# Mutating a minibinder against a bacterial Hsp90 ATPase activator homologue

Target, an Activator of Hsp90 ATPase homologue 1/2-like C-terminal domain-containing protein: MKTIYTIGEDKKTLIAERSFTAPLEKVWAAWTDSDLLEKWWAPAPWMARTKSFEFKEGGAWHYYMEGPEGEKHWCLNSYLIITPLASFTAVDSFCDEDGKVNEDLPTSHWEVQFDEEGDTVKIIVTTTYASEKDLGVVTDMGMKEGFNQGLDQLEALLAG

Starting 64-residue minibinder: GRRARELLKELKSLPPGLPFAPFFVYDRLREAAKEEEDDEEEVEELERKVEMYREWLEELRRRR

Structure prediction before any mutation:
């Protein structure tokens, strides 16, 4: 299936929509279980590696993206609101190995909605950046390409 | 080629500032760096992306 991207009316929000043929609980688990996230989140050849994971309001996913030459980019995804099997929100940040957020680098707000439609689940991912310019840099640097590859990996994971 | 290797070195020296996005440019530069010769059109495009990213990071620092 293809991912549909739209720009929000505020011009600093990117909305991605994609459907998966799988049970809602399986799709939810793939977004909310670090062992599963590690299998699809990072666009190959990068891999996500978890240091700590606590999926609850106020919890976080502390992990790094590891490149094929051993590069490590540390990330923190901090969960805000969780409505089980329906949606969650989070702030995505860059951090160090100890989980200290780098306040000199930008953050983004994520909302992931799960809409069950018969045998499919439509995922709506809404990401908000600080400005229209920031979103422009994100897209020009290849955000859609990287995220599409991750979602293709998720589709393959759900099929197996 | 040589220009792709130089750009890759520059990109590696910059802090990560975006999830997913720099990985795509990073990966393209890594592959281009392995080739004997640079593809001028591809390398010019990648150079503009690295320059835009560096300038954006500098602007962010000035705002803080």
């Amino acid at each position: 299936m293809k991912t549909i991207y739209t720009i929000g009316e505020d011009k600093k929000t990117l909305i991605a929509e994609r459907s998966f043929t799988a049970p809602l609980e399986k799709v939810w688990a793939a977004w909310t279980d670090s062992d599963l996230l590690e299998k699809w989140w990072a666009p190959a050849p990068w891999m996500a590696r978890t240091k700590s994971f606590e999926f609850k309001e106020g919890g976080a996913w502390h992990y790094y993206m590891e490149g094929p030459e051993g590069e490590k980019h540390w990330c923190l995804n901090s969960y805000l609101i969780i409505t089980p099997l329906a949606s969650f929100t989070a702030v995505d940040s860059f951090c160090d190995e100890d989980g200290k957020v780098n306040e000199d680098l930008p953050t983004s707000h994520w909302e992931v909605q799960f809409d069950e439609e018969g045998d499919t689940v439509k995922i709506i991912v809404t990401t908000t950046y600080a400005s229209e310019k920031d979103l422009g840099v994100v897209t020009d640097m290849g955000m859609k390409e990287g995220f599409n590859q991750g979602l293709d990996q998720l589709e393959a994971l759900l099929a197996g | 080629g040589r220009r792709a290797r130089e750009l890759l070195k520059e990109l590696k020296s910059l802090p990560p500032g975006l999830p997913f996005a720099p990985f795509f440019v990073y990966d393209r530069l890594r592959e281009a760096a392995k080739e004997e010769e640079d593809d001028e059109e591809e390398v010019e495009e990648l150079e503009r992306k690295v320059e835009m990213y560096r300038e954006w990071l500098e602007e962010l620092r000035r705002r803080r």

The target site combined a hydrophobic patch (W41, W110, M143, F147), a helical surface bearing V137 and M141, and acidic edges around E69 and D104. The binder's first loop and second helix covered the center, while its third helix lay across the target's V137 and P106.

All structures and binding effects here were computed, and none was measured. Each mutant was built from and compared with the baseline, the best design up to that point.

## L18E, F20T and E59Y

Binder L18 touched the target's V137, V138 and M141, F20 nestled in the hydrophobic patch, and E59 formed a salt bridge with target K133. With these mutations introduced, binding was predicted to weaken.

E18 sat near the target's like-charged D92, T20 only grazed M143, and Y59 touched K133 without pairing charges. Repulsion, lost burial and the missing salt bridge could each have contributed.

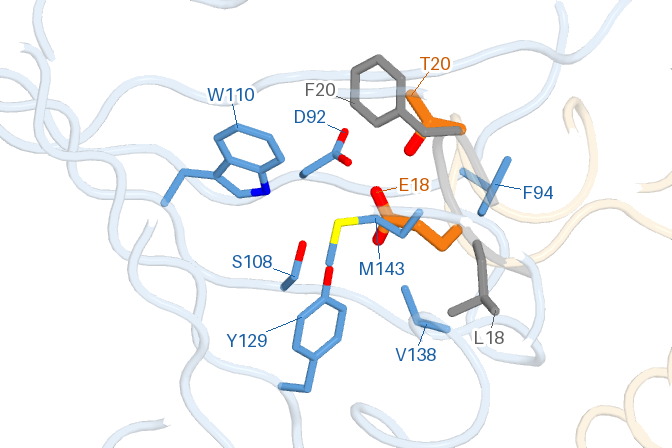
L18E and F20T near target D92, W110 and M143, with old side chains gray, new ones orange and target residues blue. Dashes in these pictures mark polar contacts in a single prediction; the description keeps to bonds found in a majority of the models.

## K12R and L60W

Binder K12 paired with target E69, and L60 rested against target P106. This mutant's interaction was predicted to keep roughly the strength of the baseline.

R12 bridged to both E69 and E71, while W60 spread over the target's D104, L105, P106, A130 and D134. The added contacts brought no clear advantage, and the starting design remained the baseline.

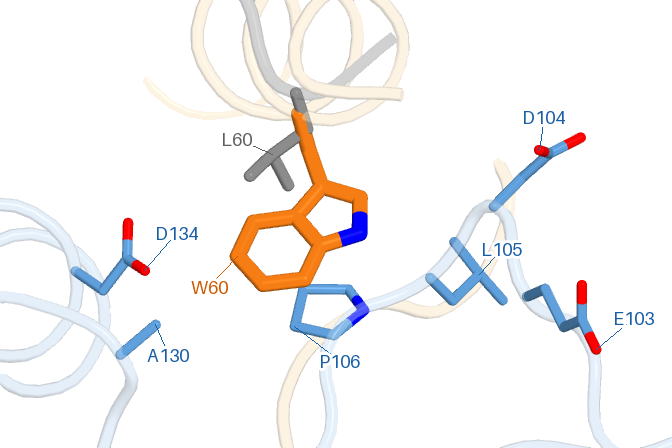
L60W beside target D104, L105, P106 and D134.

## F20I and R64E

Binder F20 reached deep into the hydrophobic patch, and R64 lay against target D104 while hydrogen-bonding to the E103 backbone. Once both were mutated, predicted recognition of the target deteriorated.

I20 retained only the target's M143 and G146, suggesting that a smaller branched side chain could not replace the ring in this pose. E64 also put negative charge beside D104.

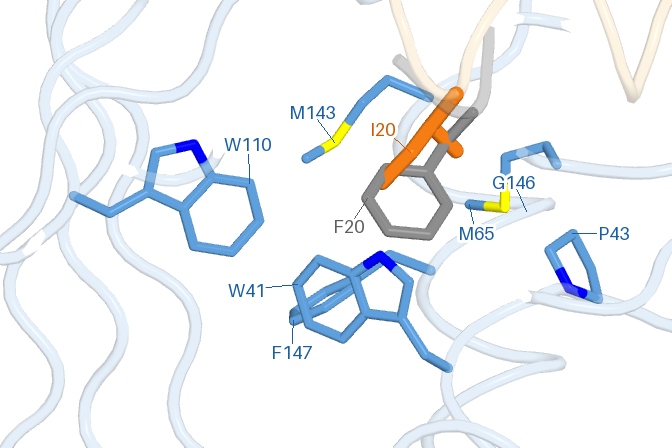
F20I among target W41, W110, M143 and F147.

## Y53A and E59P

Binder Y53 leaned on target M141, and E59 paired with target K133. Modelled binding declined relative to the baseline.

A53 still touched M141, but the binder's M52 no longer did, and P59 found no stable partner. Proline lacks a backbone amide hydrogen, so it may have disturbed the third helix as well as removing the salt bridge.

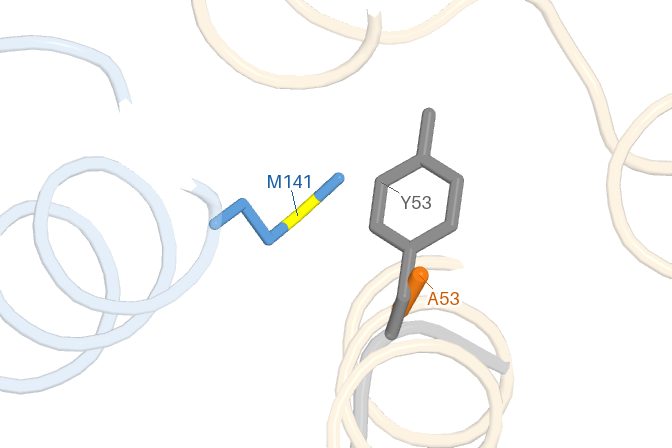
Y53A next to target M141.

## G17Q and V25L

Binder G17 skimmed the target's F94, L105 and P106, while V25 sat against target M141. With this pair introduced, binding was expected to weaken.

Q17 merely brushed L105, L25 had little contact with M141, and binder L18 lost target V137. Glycine permits backbone angles that are costly for other residues, so replacing it may have strained the loop.

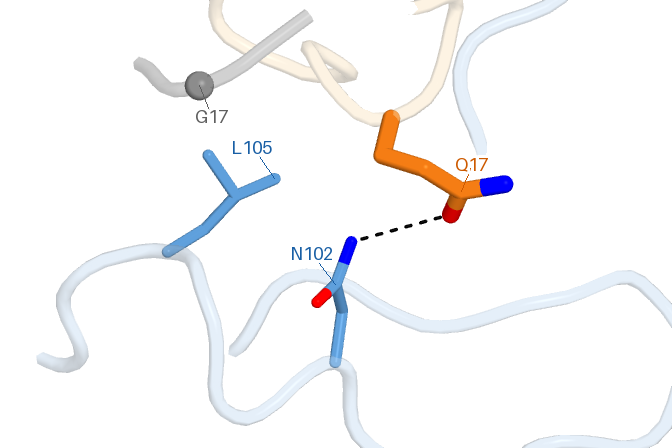
G17Q near target N102 and L105, with the old binder laid onto the new pose.

## K12H and Y53I

Binder K12 supplied the salt bridge to target E69, and Y53 covered target M141. The mutant's interaction lost a great deal of predicted strength against the baseline.

H12 hydrogen-bonded to target E71 instead, and I53 still met M141, but binder L18 lost V137 and M141. A mostly neutral histidine probably suited the acidic edge less well, though the contacts did not explain so large a drop.

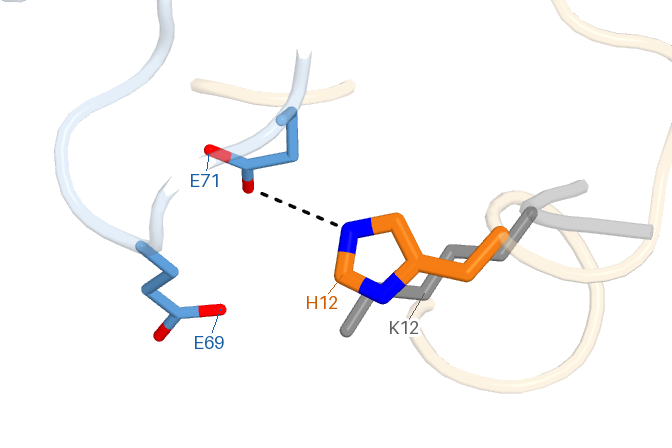
K12H beside target E69 and E71.

## Y53F, L57M and R64E

Binder Y53 contacted target M141, L57 just reached L105, and R64 engaged E103 and D104. With all three mutations made, computed recognition deteriorated.

F53 preserved the M141 contact and M57 settled against L105, but E64 again faced D104. Both mutants carrying R64E also lost the contacts of binder P15 and L18 with target L105 and M141, respectively. Charge repulsion was a plausible shared cause, although R64E was never tried alone.

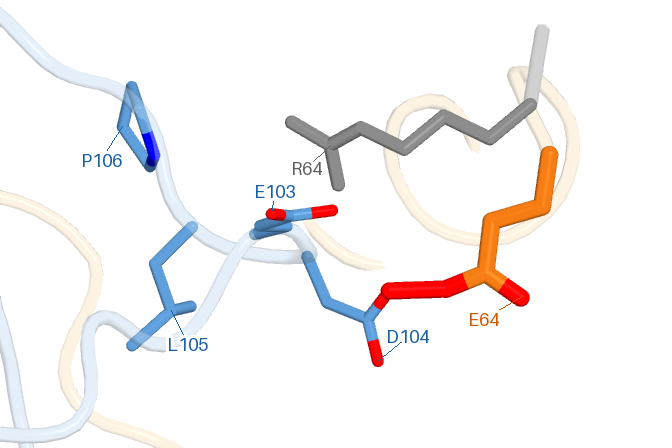
R64E near target E103 and D104.

## P22Y and L60Y

Binder P22 only brushed target M141, and L60 touched P106. Predicted binding improved over the baseline, and both mutations were carried forward.

Y22 remained peripheral, whereas Y60 lay along the target's D104, L105 and P106 and hydrogen-bonded to the L105 backbone. Tyrosine may have suited this loop by combining a flat ring with a hydroxyl, since tryptophan had added surface without that bond. Removing proline from the second helix could also have helped.

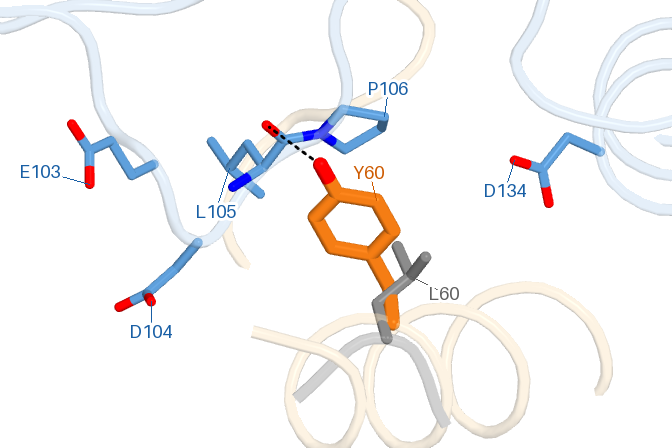
L60Y alongside target D104, L105 and P106.

## K12A, P19E and R30A

Binder K12 paired with target E69, P19 touched F94, and R30 touched P68. With these mutations introduced, binding was predicted to weaken.

Neither alanine kept a lasting target contact. E19 hydrogen-bonded to the target's S108, W110 and Y129, but also approached D92. The new bonds apparently could not offset the lost contacts and the crowding of negative charges.

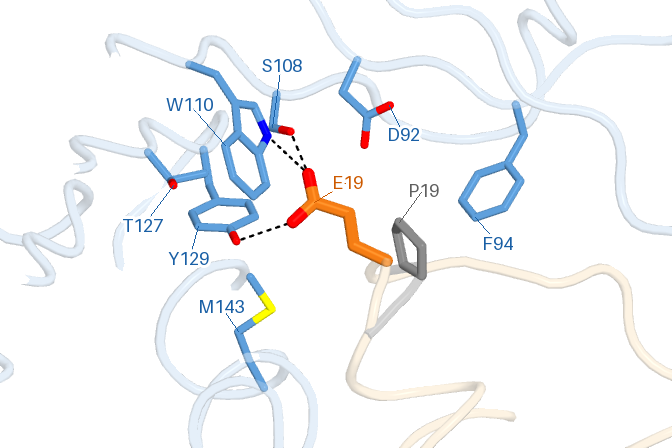
P19E near target D92, S108, W110 and Y129.

## A21L, Y22W and F24L

Binder A21 touched the target's M141 and M143, Y22 grazed H73 and M141, and F24 lay over G142 and E145. The resulting interaction was modelled as weaker than the baseline's.

L21 added target V138, W22 reached W46 and H73, and L24 moved to P43 and G146. Meanwhile, binder L18, F20 and V25 each lost a contact. The new side chains may have displaced their neighbors, with no single mutation clearly responsible.

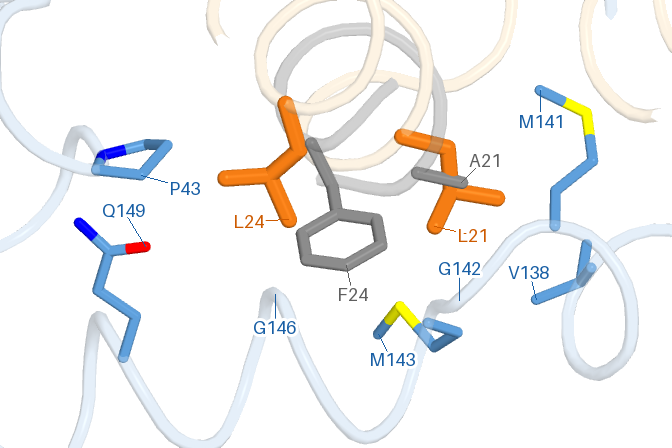
A21L and F24L near target P43, V138, M141 and M143.

## A21Y and D27K

Binder A21 fitted against the target's M141 and M143, while D27 touched P45 and hydrogen-bonded to W46. After both substitutions, predicted recognition deteriorated.

Y21 and K27 made only glancing contacts, the W46 hydrogen bond disappeared, and binder F20 lost target W110. A rigid ring may have fitted poorly at position 21, and lysine could not accept a hydrogen bond as aspartate could.

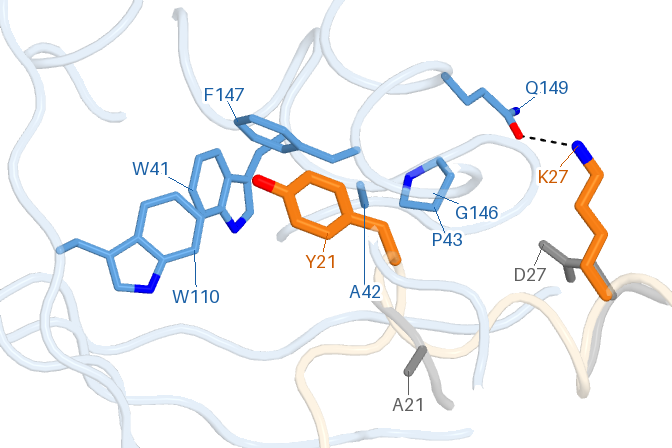
A21Y and D27K near target W41, P43 and Q149, with the old binder laid onto the new pose.

## A21K and L57I

Binder A21 faced the target's two methionines, M141 and M143, and L57 was at the fringe of L105. Computed binding fell below the baseline.

I57 stayed marginal. K21 touched V138 and M143 but not M141, and binder L18 lost V137. Placing a charge among these nonpolar target residues without a salt bridge was probably costly.

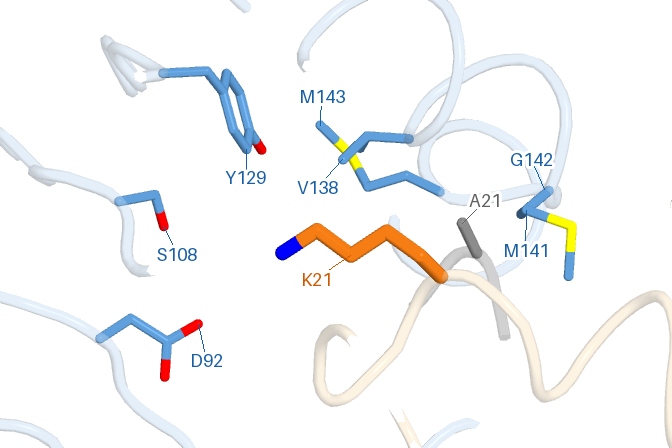
A21K among target V138, M141 and M143.

## S13A and F24H

Binder S13 had no persistent target contact, and F24 lay over the target's G142 and E145. With the pair introduced, binding was predicted to improve, making this mutant the baseline.

A13 remained off the interface and H24 kept the same partners, so the contacts did not explain the gain. Alanine may have stabilized the first helix, or histidine may have better suited the polar surroundings of E145.

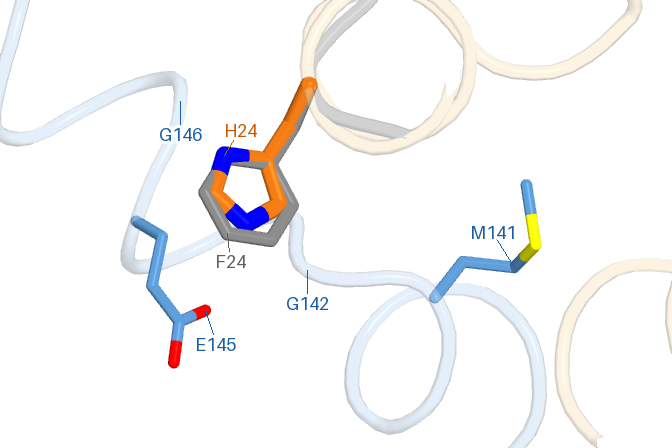
F24H beside target G142 and E145.

## P16K and L18E

Binder P16 rested on the target's H73 and F94, and L18 on V137 and V138. The mutant's interaction lost predicted strength against the baseline.

K16 gained a hydrogen bond to the target's W74 backbone but left F94. E18 lost V137 and again sat near D92, reinforcing the suspicion that an acidic side chain was unwelcome there.

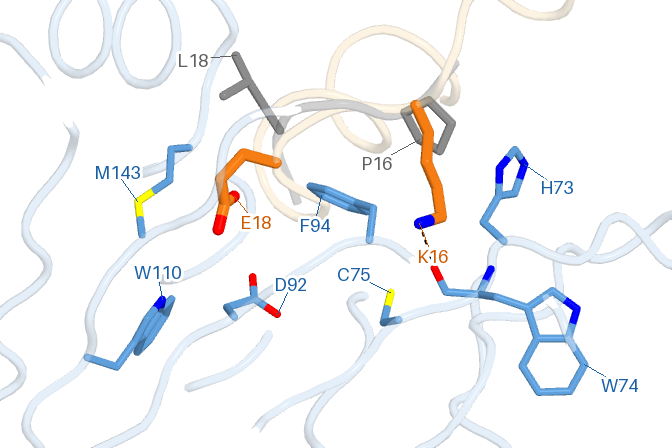
P16K and L18E near target H73, W74, D92 and F94.

## F23Y, V25I and D27K

Binder F23 sat among the target's W46, M65 and H73, V25 touched M141, and D27 hydrogen-bonded to W46. With these mutations made, predicted recognition deteriorated sharply.

The mutant could not be placed reliably on the target, so its contacts could not be interpreted. D27K had appeared in an earlier setback, but the added hydroxyl at 23 or bulk at 25 might also have interfered.

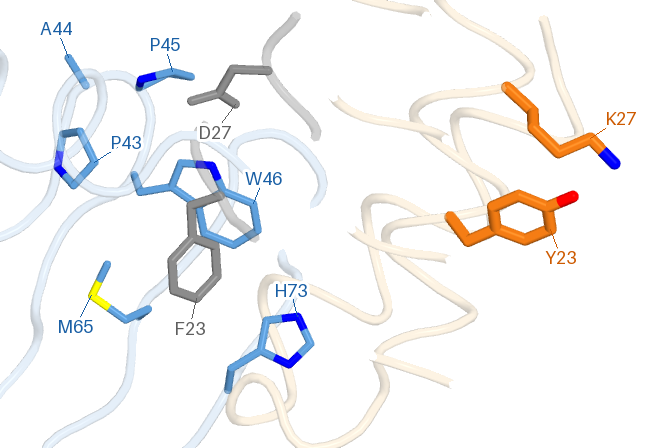
F23Y and D27K near target P45, W46, M65 and H73, with the mutant laid onto the earlier design's pose.

## L18T, A21L and H24G

Binder L18 touched the target's V137 and V138, A21 touched M141 and M143, and H24 covered G142 and E145. Modelled binding improved over the baseline, and all three mutations were kept.

The pose shifted. T18 nestled against the target's W41 and W110 and hydrogen-bonded to Y63 and D92, offering a neutral hydroxyl where glutamate had brought like charge. L21 touched V138 and M143 and formed a backbone-to-backbone hydrogen bond with M143, while G24 formed such bonds with M141 and G142.

Removing the side chain at 24 plausibly let the backbones approach. A21L had also appeared in a mutant predicted to be weaker, so its value may have depended on its neighbors.

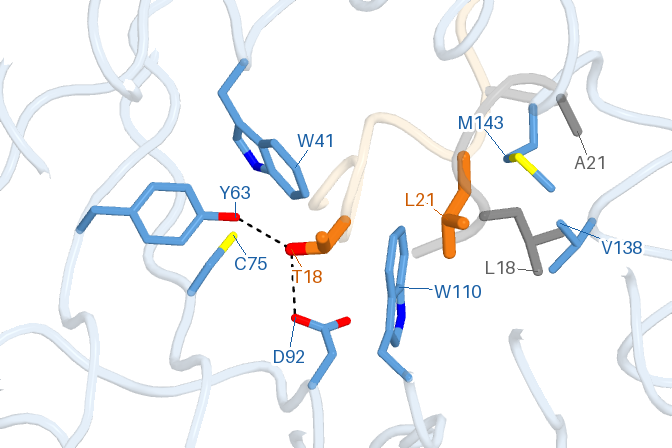
L18T and A21L near target W41, Y63, D92, W110 and M143, with the old binder laid onto the new pose.

## The overall best design

That last mutant was the best design: GRRARELLKELKALPPGTPFLYFGVYDRLREAAKEEEDDEEEVEELERKVEMYREWLEEYRRRR

It differed from the start by S13A, L18T, A21L, P22Y, F24G and L60Y. Its predicted binding was far better, and its interface was modelled with confidence. In the shifted pose, binder P19 occupied the hydrophobic patch at W110, M143 and F147, while F20 had moved to the target's P43 and W46.

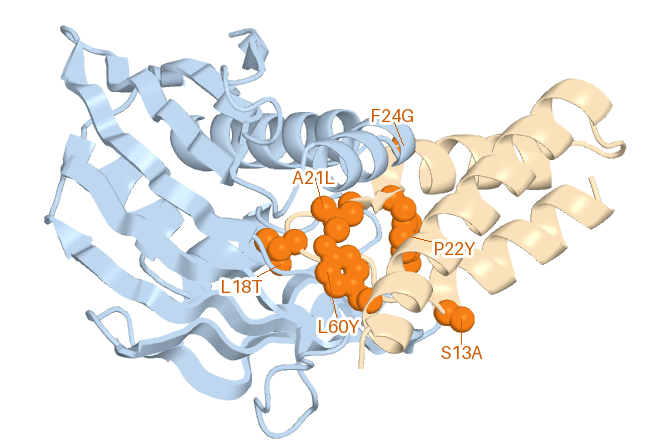
The final complex, with the target pale blue, the binder pale orange and side chains that differ from the start as orange spheres.

## What the predictions favored

At the center, the predictions favored a small, neutral hydrogen-bonding residue at binder position 18, facing target Y63 and D92, followed by nonpolar P19, aromatic F20 and leucine at 21. Glycine at 24 accompanied close backbone pairing with target M141 and G142. Binder Y22, V25, M52 and Y53 surrounded M141, while the rings of F23 and Y26 covered target P43 and W46, respectively.

At the edges, they favored a positive charge at binder position 12 for target E69 and E71, glutamate at 59 for K133, and arginine at 64 beside D104. Binder W56 and Y60 supplied aromatic surface against target P106 and hydrogen bonds to D134.

Features to avoid were acidic side chains near target D92 or D104, lysine or tyrosine at binder position 21, lysine at 27, a smaller side chain at 20 and proline within the third helix. Because every mutant combined mutations, these preferences remained inferences from predicted outcomes.